Engineer: The binder covers a patch of helices and loops on adenosylcobinamide kinase from Fibrobacterota, where aromatic side chains lie among polar and charged ones.

The target sequence is MGNLTLVTGGVRSGKSSWTLKQAGLSSAAHKIFIATAEPFDDEMRVRISDHQTERGAEWETVEAPLELPGAVRALGKDSTAIIDCCTVWLGNIWHRTSGDEQKMMDAVDDLLTALREFKERSGGTLYMVTNEVGWGIVPPEPDTRRYRDVIGKLNQLVASEADEVYMCVAGIAVSIKKSQSGSI

The starting minibinder, 69 residues long, is SVERLKAEIYRSFERYRGRNPELYTRGFQFLVQYQSLDDEEKVRRSFESFLKKFADEYPEIEEIREEFR

In silico complex, binder last:
């Protein structure tokens, strides 16, 4: 059975670095980094290239700004993977759907289905990086509140499916949900 | 401050919510994607490149570009 690990935290909390270090300890045959940022500019392309170099040759990068559920489904049985990050992915879906909440929730539901399929077929770990809701990136307006509500819903649903949840604060990861064996 | 710059960027796109919703959601997408940048100069550079990338697609971007030095 595969493991789902959610890693959350604020901006610059160290969550991405911590996640990469943890996933790098895996002995899985394949290591996949699923990037959700859309390369709008040359500076972003440079950042993507620098991050690939920093990760090293053992990591394969897959760009999935929109097709995140498909990227998860493409993961093999002996894979360790990182999604960085679910918040950016929702921003891409927001643009594609012109902010249609039902279409955004449909995309979230598709991702959840893919995550459950991964757990059933894989022997590896899928790390999901997301941002903590409530730190604010824009003024409070109806649309920004609606977007925050969808992120909050995504985080709750993914945390419910996750076997482990960590919150990163100042570079320190705190376990807030631990794996449980078959007992209650 | 970087937060003030991001708020100015949001408002420059918000005024298009009714007139050009696609442009509005594109600006929203920029802010979400670059939320981790905490250096005002880096945000300005990325924003300028973003505006250049979409300038042919949205004529309104020239108005937005003029608002930012």
């Amino acid at each position: 059975m595969g493991n789902l690990t959610l890693v959350t935290g604020g901006v610059r909390s160290g969550k991405s670095s911590w996640t990469l270090k943890q996933a790098g300890l895996s002995s899985a045959a394949h290591k996949i980094f699923i990037a959700t940022a859309e390369p709008f500019d040359d500076e972003m392309r440079v950042r993507i290239s620098d991050h690939q170099t920093e990760r090293g040759a053992e990591w394969e990068t897959v760009e999935a700004p929109l097709e995140l559920p498909g990227a998860v489904r493409a993961l093999g049985k002996d894979s360790t993977a990182i999604i960085d990050c679910c918040t950016v992915w929702l921003g891409n879906i927001w643009h594609r759907t012109s902010g249609d909440e039902q279409k955004m929730m449909d995309a979230v539901d598709d991702l959840l289905t893919a995550l459950r399929e991964f757990k059933e077929r894989s022997g590896g770990t899928l790390y999901m990086v997301t941002n903590e809701v409530g730190w604010g990136i824009v003024p409070p307006e109806p649309d920004t509140r609606r977007y925050r509500d969808v992120i909050g819903k995504l985080n709750q649903l993914v945390a419910s499916e996750a076997d482990e949840v960590y919150m990163c604060v100042a570079g320190i990861a705190v376990s807030i949900k631990k794996s449980q064996s078959g007992s209650i | 401050s970087v937060e003030r710059l991001k708020a100015e960027i949001y408002r420059s796109f918000e005024r298009y919510r009714g007139r050009n919703p696609e442009l509005y959601t594109r600006g929203f997408q920029f802010l979400v994607q670059y939320q981790s940048l905490d250096d005002e100069e880096k945000v300005r550079r990325s924003f300028e490149s973003f505006l250049k990338k979409f300038a042919d697609e949205y004529p309104e971007i020239e108005e937005i570009r003029e608002e930012f030095r």

Analyst: Everything said here about structures and binding comes from computed predictions, not measurements. Each candidate is compared with the working design, meaning the best so far.

Engineer: In binder helix 2, Arg26 forms a salt bridge with target Glu38 and hydrogen-bonds to target His95. Is binding preserved with R26N?

Analyst: No, predicted binding is greatly reduced, so Arg26 stays. The variant has no reliable placement from which to read contacts. Asparagine, shorter and neutral, probably cannot replace arginine's reach and charge.

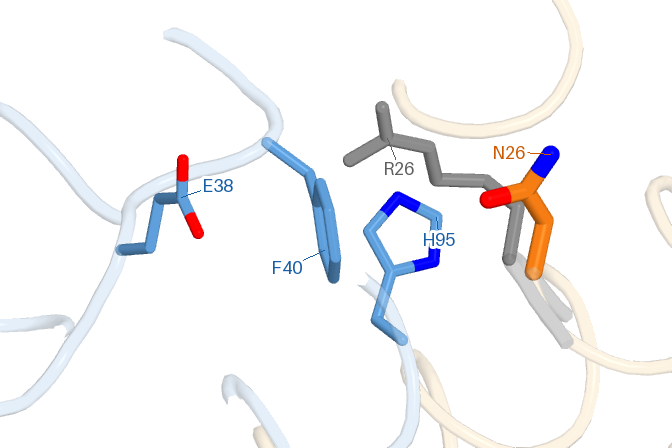
R26N is shown with the old side chain gray, the new one orange, and target Glu38, Phe40 and His95 blue. Dashes in these pictures mark polar contacts in a single prediction; only those that persist from model to model count as bonds in the text.

Engineer: Asp38, in a binder loop, pairs its charge with target Arg12. Does D38N leave binding unchanged?

Analyst: Yes, predicted binding is about the same. Asparagine still rests against Arg12 without the salt bridge, suggesting that the charge pair adds little. The working design keeps Asp38.

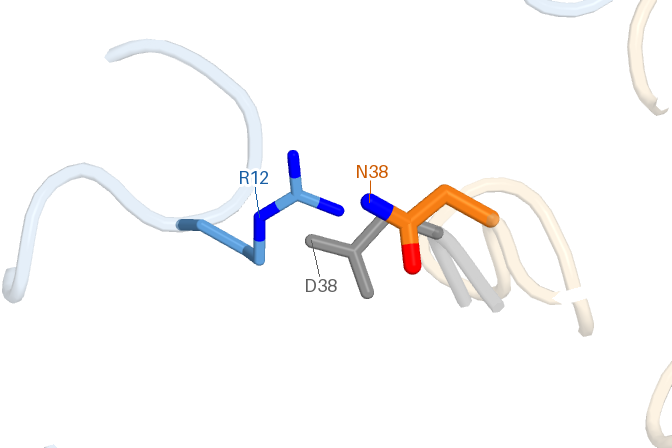
D38N is shown with target Arg12.

Engineer: Glu22, in binder helix 2, just grazes target His95. Would E22S hurt the binder's grip?

Analyst: No, binding is expected to hold steady. Serine brushes His95 as lightly, so there is probably little to lose. Glu22 remains.

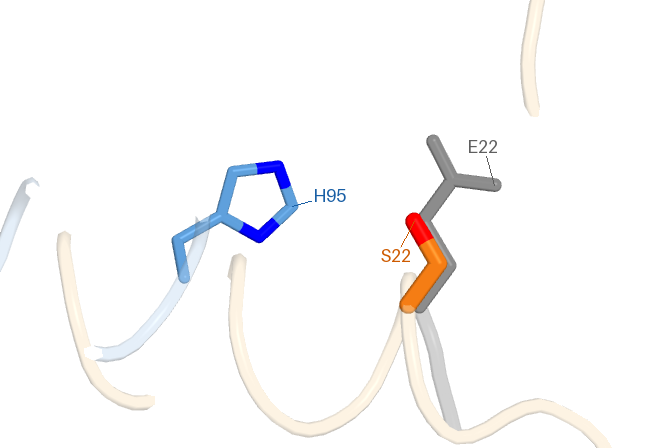
E22S is shown with target His95.

Engineer: Ser49, in binder helix 3, lies against target Asp41. Is binding preserved with S49G?

Analyst: Preserved and improved, in the prediction, so S49G enters the working design. Glycine only skims target Phe40 and Asp41. Binder Tyr34 now presses against Asp41 and binder Lys6 meets target Ile137, while binder Gln29 loses its hydrogen bond to target Glu38. Removing the side chain may let the binder settle differently.

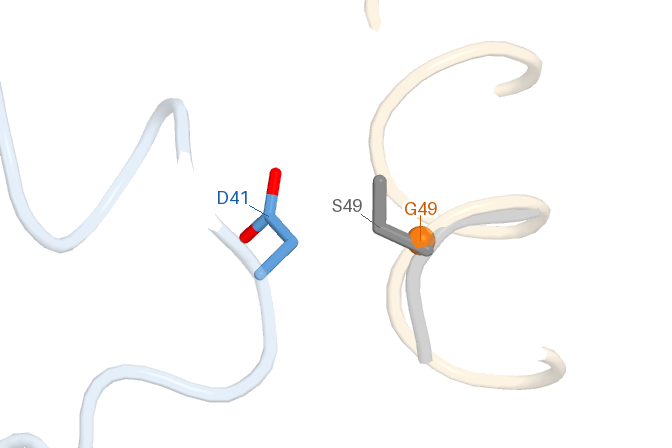
S49G is shown with target Asp41.

Engineer: Pro21, in binder helix 2, has no consistent contact with the target. Does P21K leave binding unchanged?

Analyst: No, predicted binding goes up, and P21K is carried forward. Lysine reaches target Ser98 and hydrogen-bonds to its backbone. Binder Gln29 regains its bond to target Glu38, and binder Gln33 meets target Val88. The longer side chain probably extends the interface.

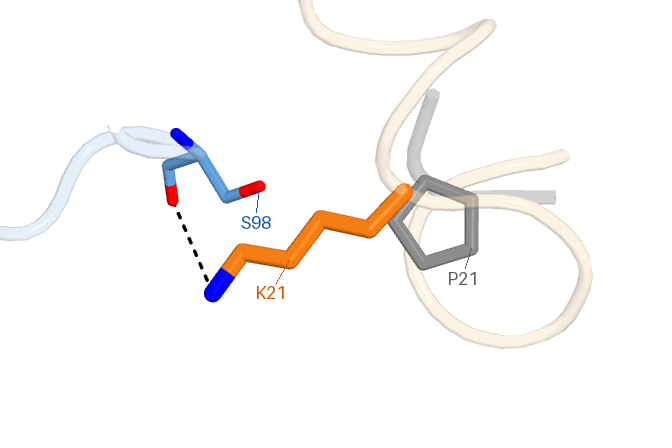
P21K is shown with target Ser98.

Engineer: Arg11, in binder helix 1, touches target Pro139 in the starting design but now has no lasting partner. Would R11Q hurt binding?

Analyst: No, modelled binding holds steady. Glutamine finds no lasting partner either, which may explain the indifference. Arg11 stays.

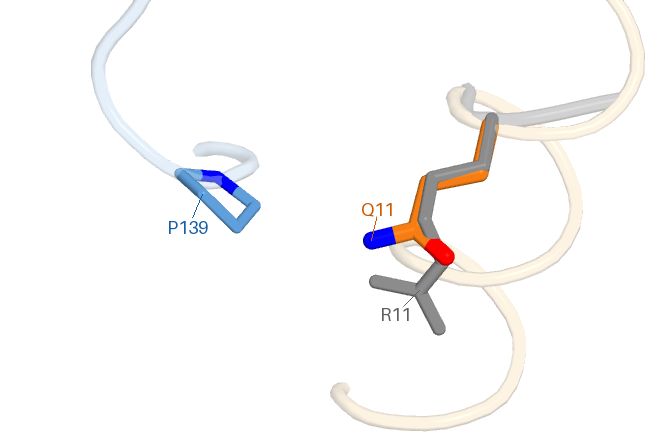
R11Q is shown with target Pro139.

Engineer: Gln29, in binder helix 2, hydrogen-bonds to target Glu38 and Asn92 and touches target Phe40 and His95. Is binding preserved with Q29L?

Analyst: No, predicted binding falls sharply, and Gln29 is retained. Leucine sits against target Phe40, Gly91, Asn92 and His95, but both hydrogen bonds are gone. It probably covers polar groups without satisfying them.

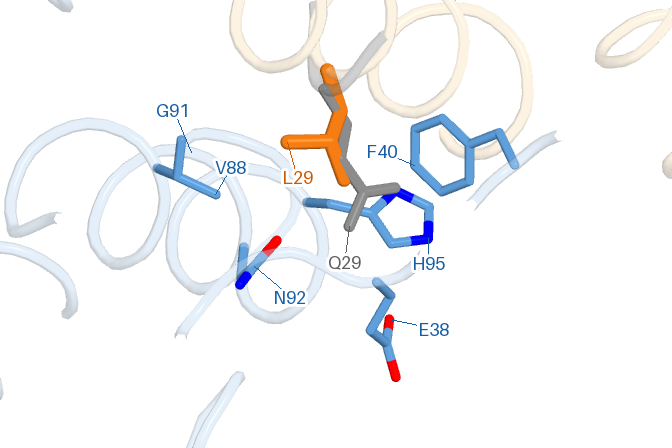
Q29L is shown with target Glu38, Phe40, Gly91, Asn92 and His95.

Engineer: Phe50, in binder helix 3, leans on target Phe40. Does F50L leave binding unchanged?

Analyst: No, computed binding goes down, so Phe50 stays. Leucine still touches Phe40, but may fit it less well than another aromatic ring does. Contacts also shift elsewhere, so the cause may not be purely local.

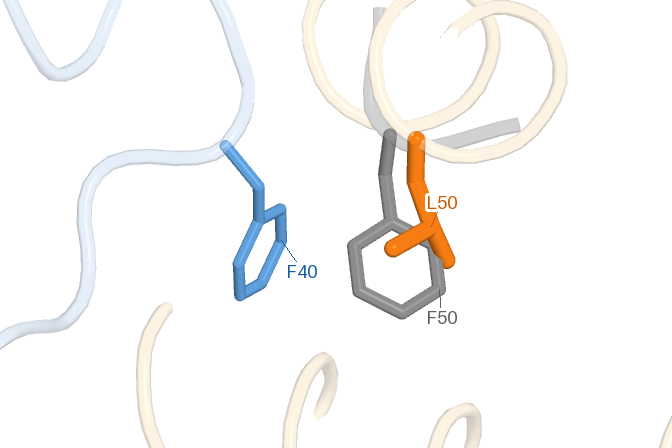
F50L is shown with target Phe40.

Engineer: Leu31, in binder helix 2, currently rests on target Trp135. Would L31Y hurt the grip?

Analyst: Yes, it is predicted to weaken binding, and Leu31 remains. Tyrosine contacts target Val138 instead and hydrogen-bonds to its backbone, while binder Tyr10 loses Val138 and binder Val32 loses Trp135. The bulkier ring may disturb neighbouring packing by more than its new bond repays.

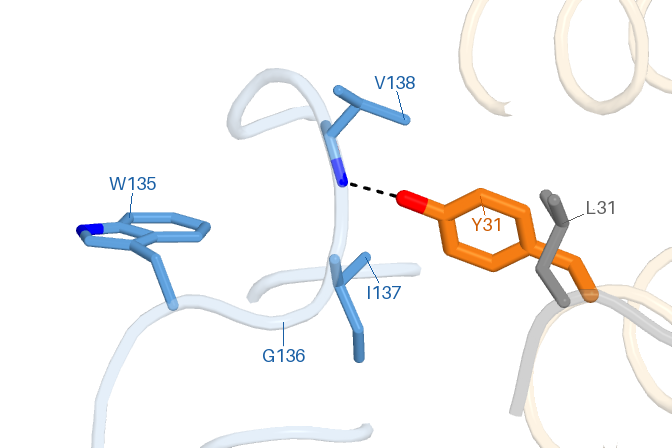
L31Y is shown with target Trp135, Gly136, Ile137 and Val138.

Engineer: Ser36, in the binder loop, lightly brushes target Val11 and Arg12. Is binding preserved with S36D?

Analyst: Yes, and predicted to improve, so S36D joins the working design. Aspartate lies against Val11, makes a backbone hydrogen bond with Arg12 and forms a salt bridge with target Arg47. A negative charge probably suits this arginine-lined spot, even though binder Gln29 again loses its bond to target Glu38.

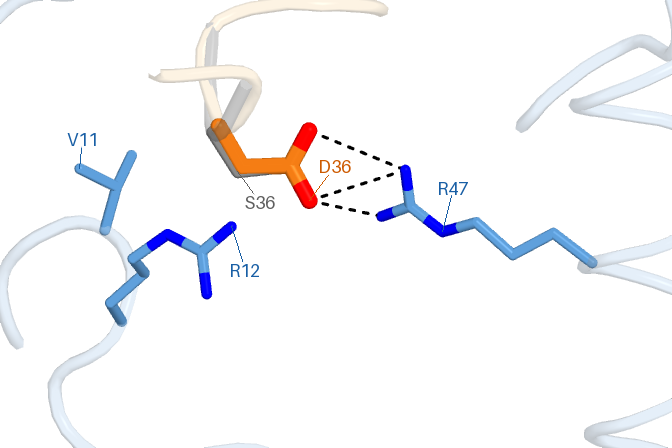
S36D is shown with target Val11, Arg12 and Arg47.

Engineer: Ala7, in binder helix 1, touches target Pro139. Does A7W leave binding unchanged?

Analyst: Yes, it is essentially unchanged in the prediction. Tryptophan touches the same proline and gains no other partner, so its bulk seems to go unused. Ala7 stays.

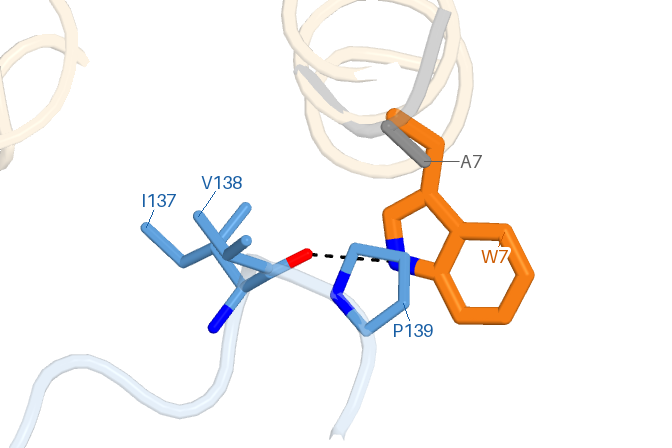
A7W is shown with target Ile137, Val138 and Pro139.

Engineer: Back in binder helix 2, Arg26 now lies against target His95 and hydrogen-bonds to it. Would R26E hurt binding?

Analyst: Yes, modelled binding is far weaker, and Arg26 is kept. Glutamate still bonds to His95, but binder Thr25 loses its own bond there, binder Glu22 loses that contact, and binder Lys21 no longer rests on target Ser98. Repulsion from target Glu38 may contribute. Since neutral asparagine also fares badly, arginine's length or positive charge probably matters in itself.

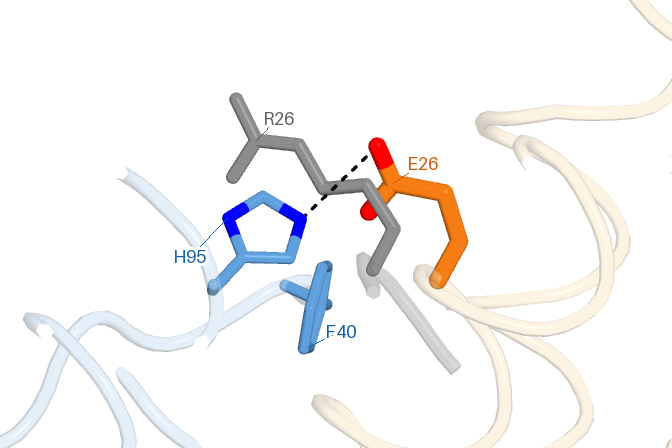
R26E is shown with target Phe40 and His95.

Engineer: Gln33, in binder helix 2, nestles among target Ala37, Glu38, Phe40 and Val88, hydrogen-bonding to the Glu38 backbone. Is binding preserved with Q33E?

Analyst: No, predicted binding is reduced, so Gln33 stays. Glutamate keeps that bond but loses Val88, and binder Asp36 loses its backbone bond with target Arg12. The shape is similar, so a likely cost is the negative charge beside Glu38.

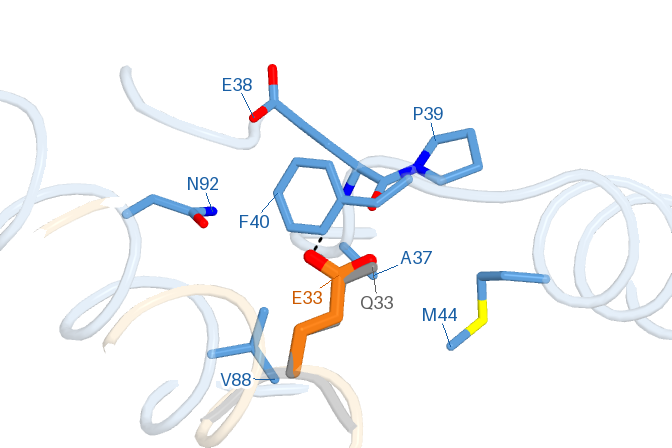
Q33E is shown with target residues including Ala37, Glu38, Phe40 and Val88.

Engineer: Tyr34, in binder helix 2, contacts target Phe40, Asp41 and Met44, with a hydrogen bond to Asp41. Does Y34F leave binding unchanged?

Analyst: No, computed binding drops steeply, and Tyr34 remains. Phenylalanine keeps Phe40 and Met44 but loses Asp41. This substitution removes only the hydroxyl, which points to that hydrogen bond as an anchor.

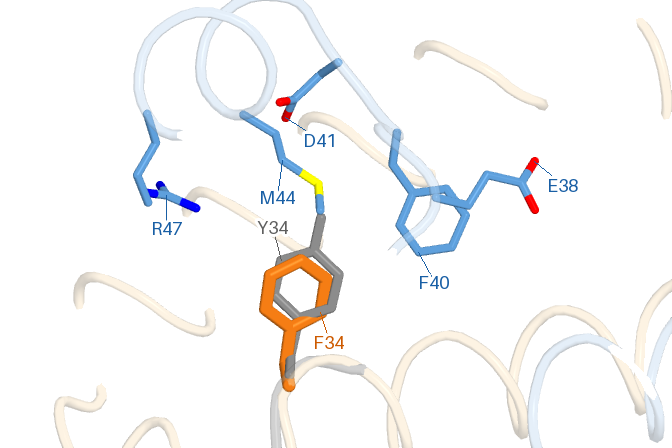
Y34F is shown with target residues including Phe40, Asp41 and Met44.

Engineer: Glu22, in binder helix 2, now sits against target His95. Would E22D hurt the grip?

Analyst: No, binding is expected to hold steady, and Glu22 stays. The shorter aspartate only grazes His95, and binder Asp36 loses its backbone bond with target Arg12. With serine also tolerated, this position seems undemanding.

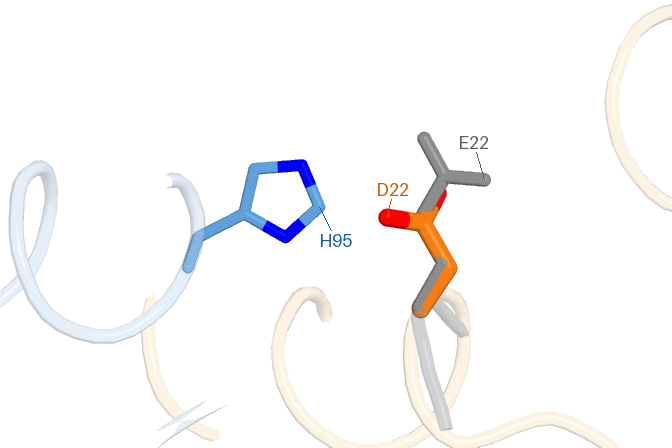
E22D is shown with target His95.

Engineer: Which design comes out best overall?

Analyst: S49G/P21K/S36D, which has a confidently modelled interface and is predicted to bind far better than the start.

Its sequence is SVERLKAEIYRSFERYRGRNKELYTRGFQFLVQYQDLDDEEKVRRSFEGFLKKFADEYPEIEEIREEFR

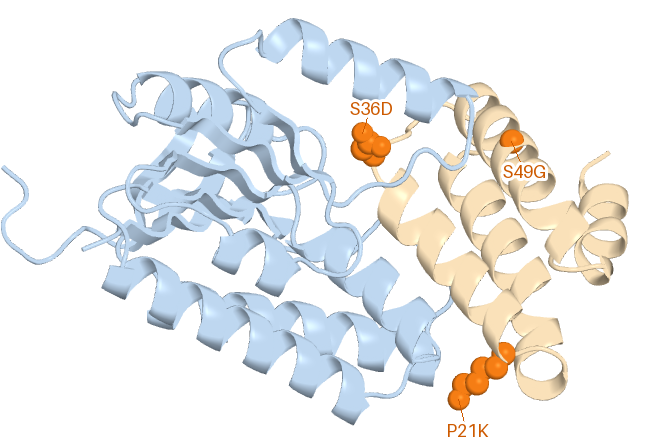
The final complex shows the target in pale blue and the binder in pale orange, with orange spheres marking S49G/P21K/S36D.

Engineer: What does this target want from a binder?

Analyst: The predictions favor an interface carried by binder helix 2, with specific polar side chains: arginine at 26 against target His95, glutamine at 29 bonded to target Asn92, neutral glutamine at 33 beside target Glu38, and tyrosine at 34 offering its hydroxyl to target Asp41.

Around that core, they favor an aromatic ring at binder position 50 against target Phe40, glycine at 49, lysine at 21 reaching target Ser98, and aspartate at 36 near target Arg12 and Arg47. Binder positions 7, 11, 22 and 38 tolerate the substitutions tried, without gain.

On the binder, the predictions argue against acids at 26 or 33, a short neutral residue at 26, leucine at 29 or 50, a bulky tyrosine at 31, and removing the hydroxyl at 34.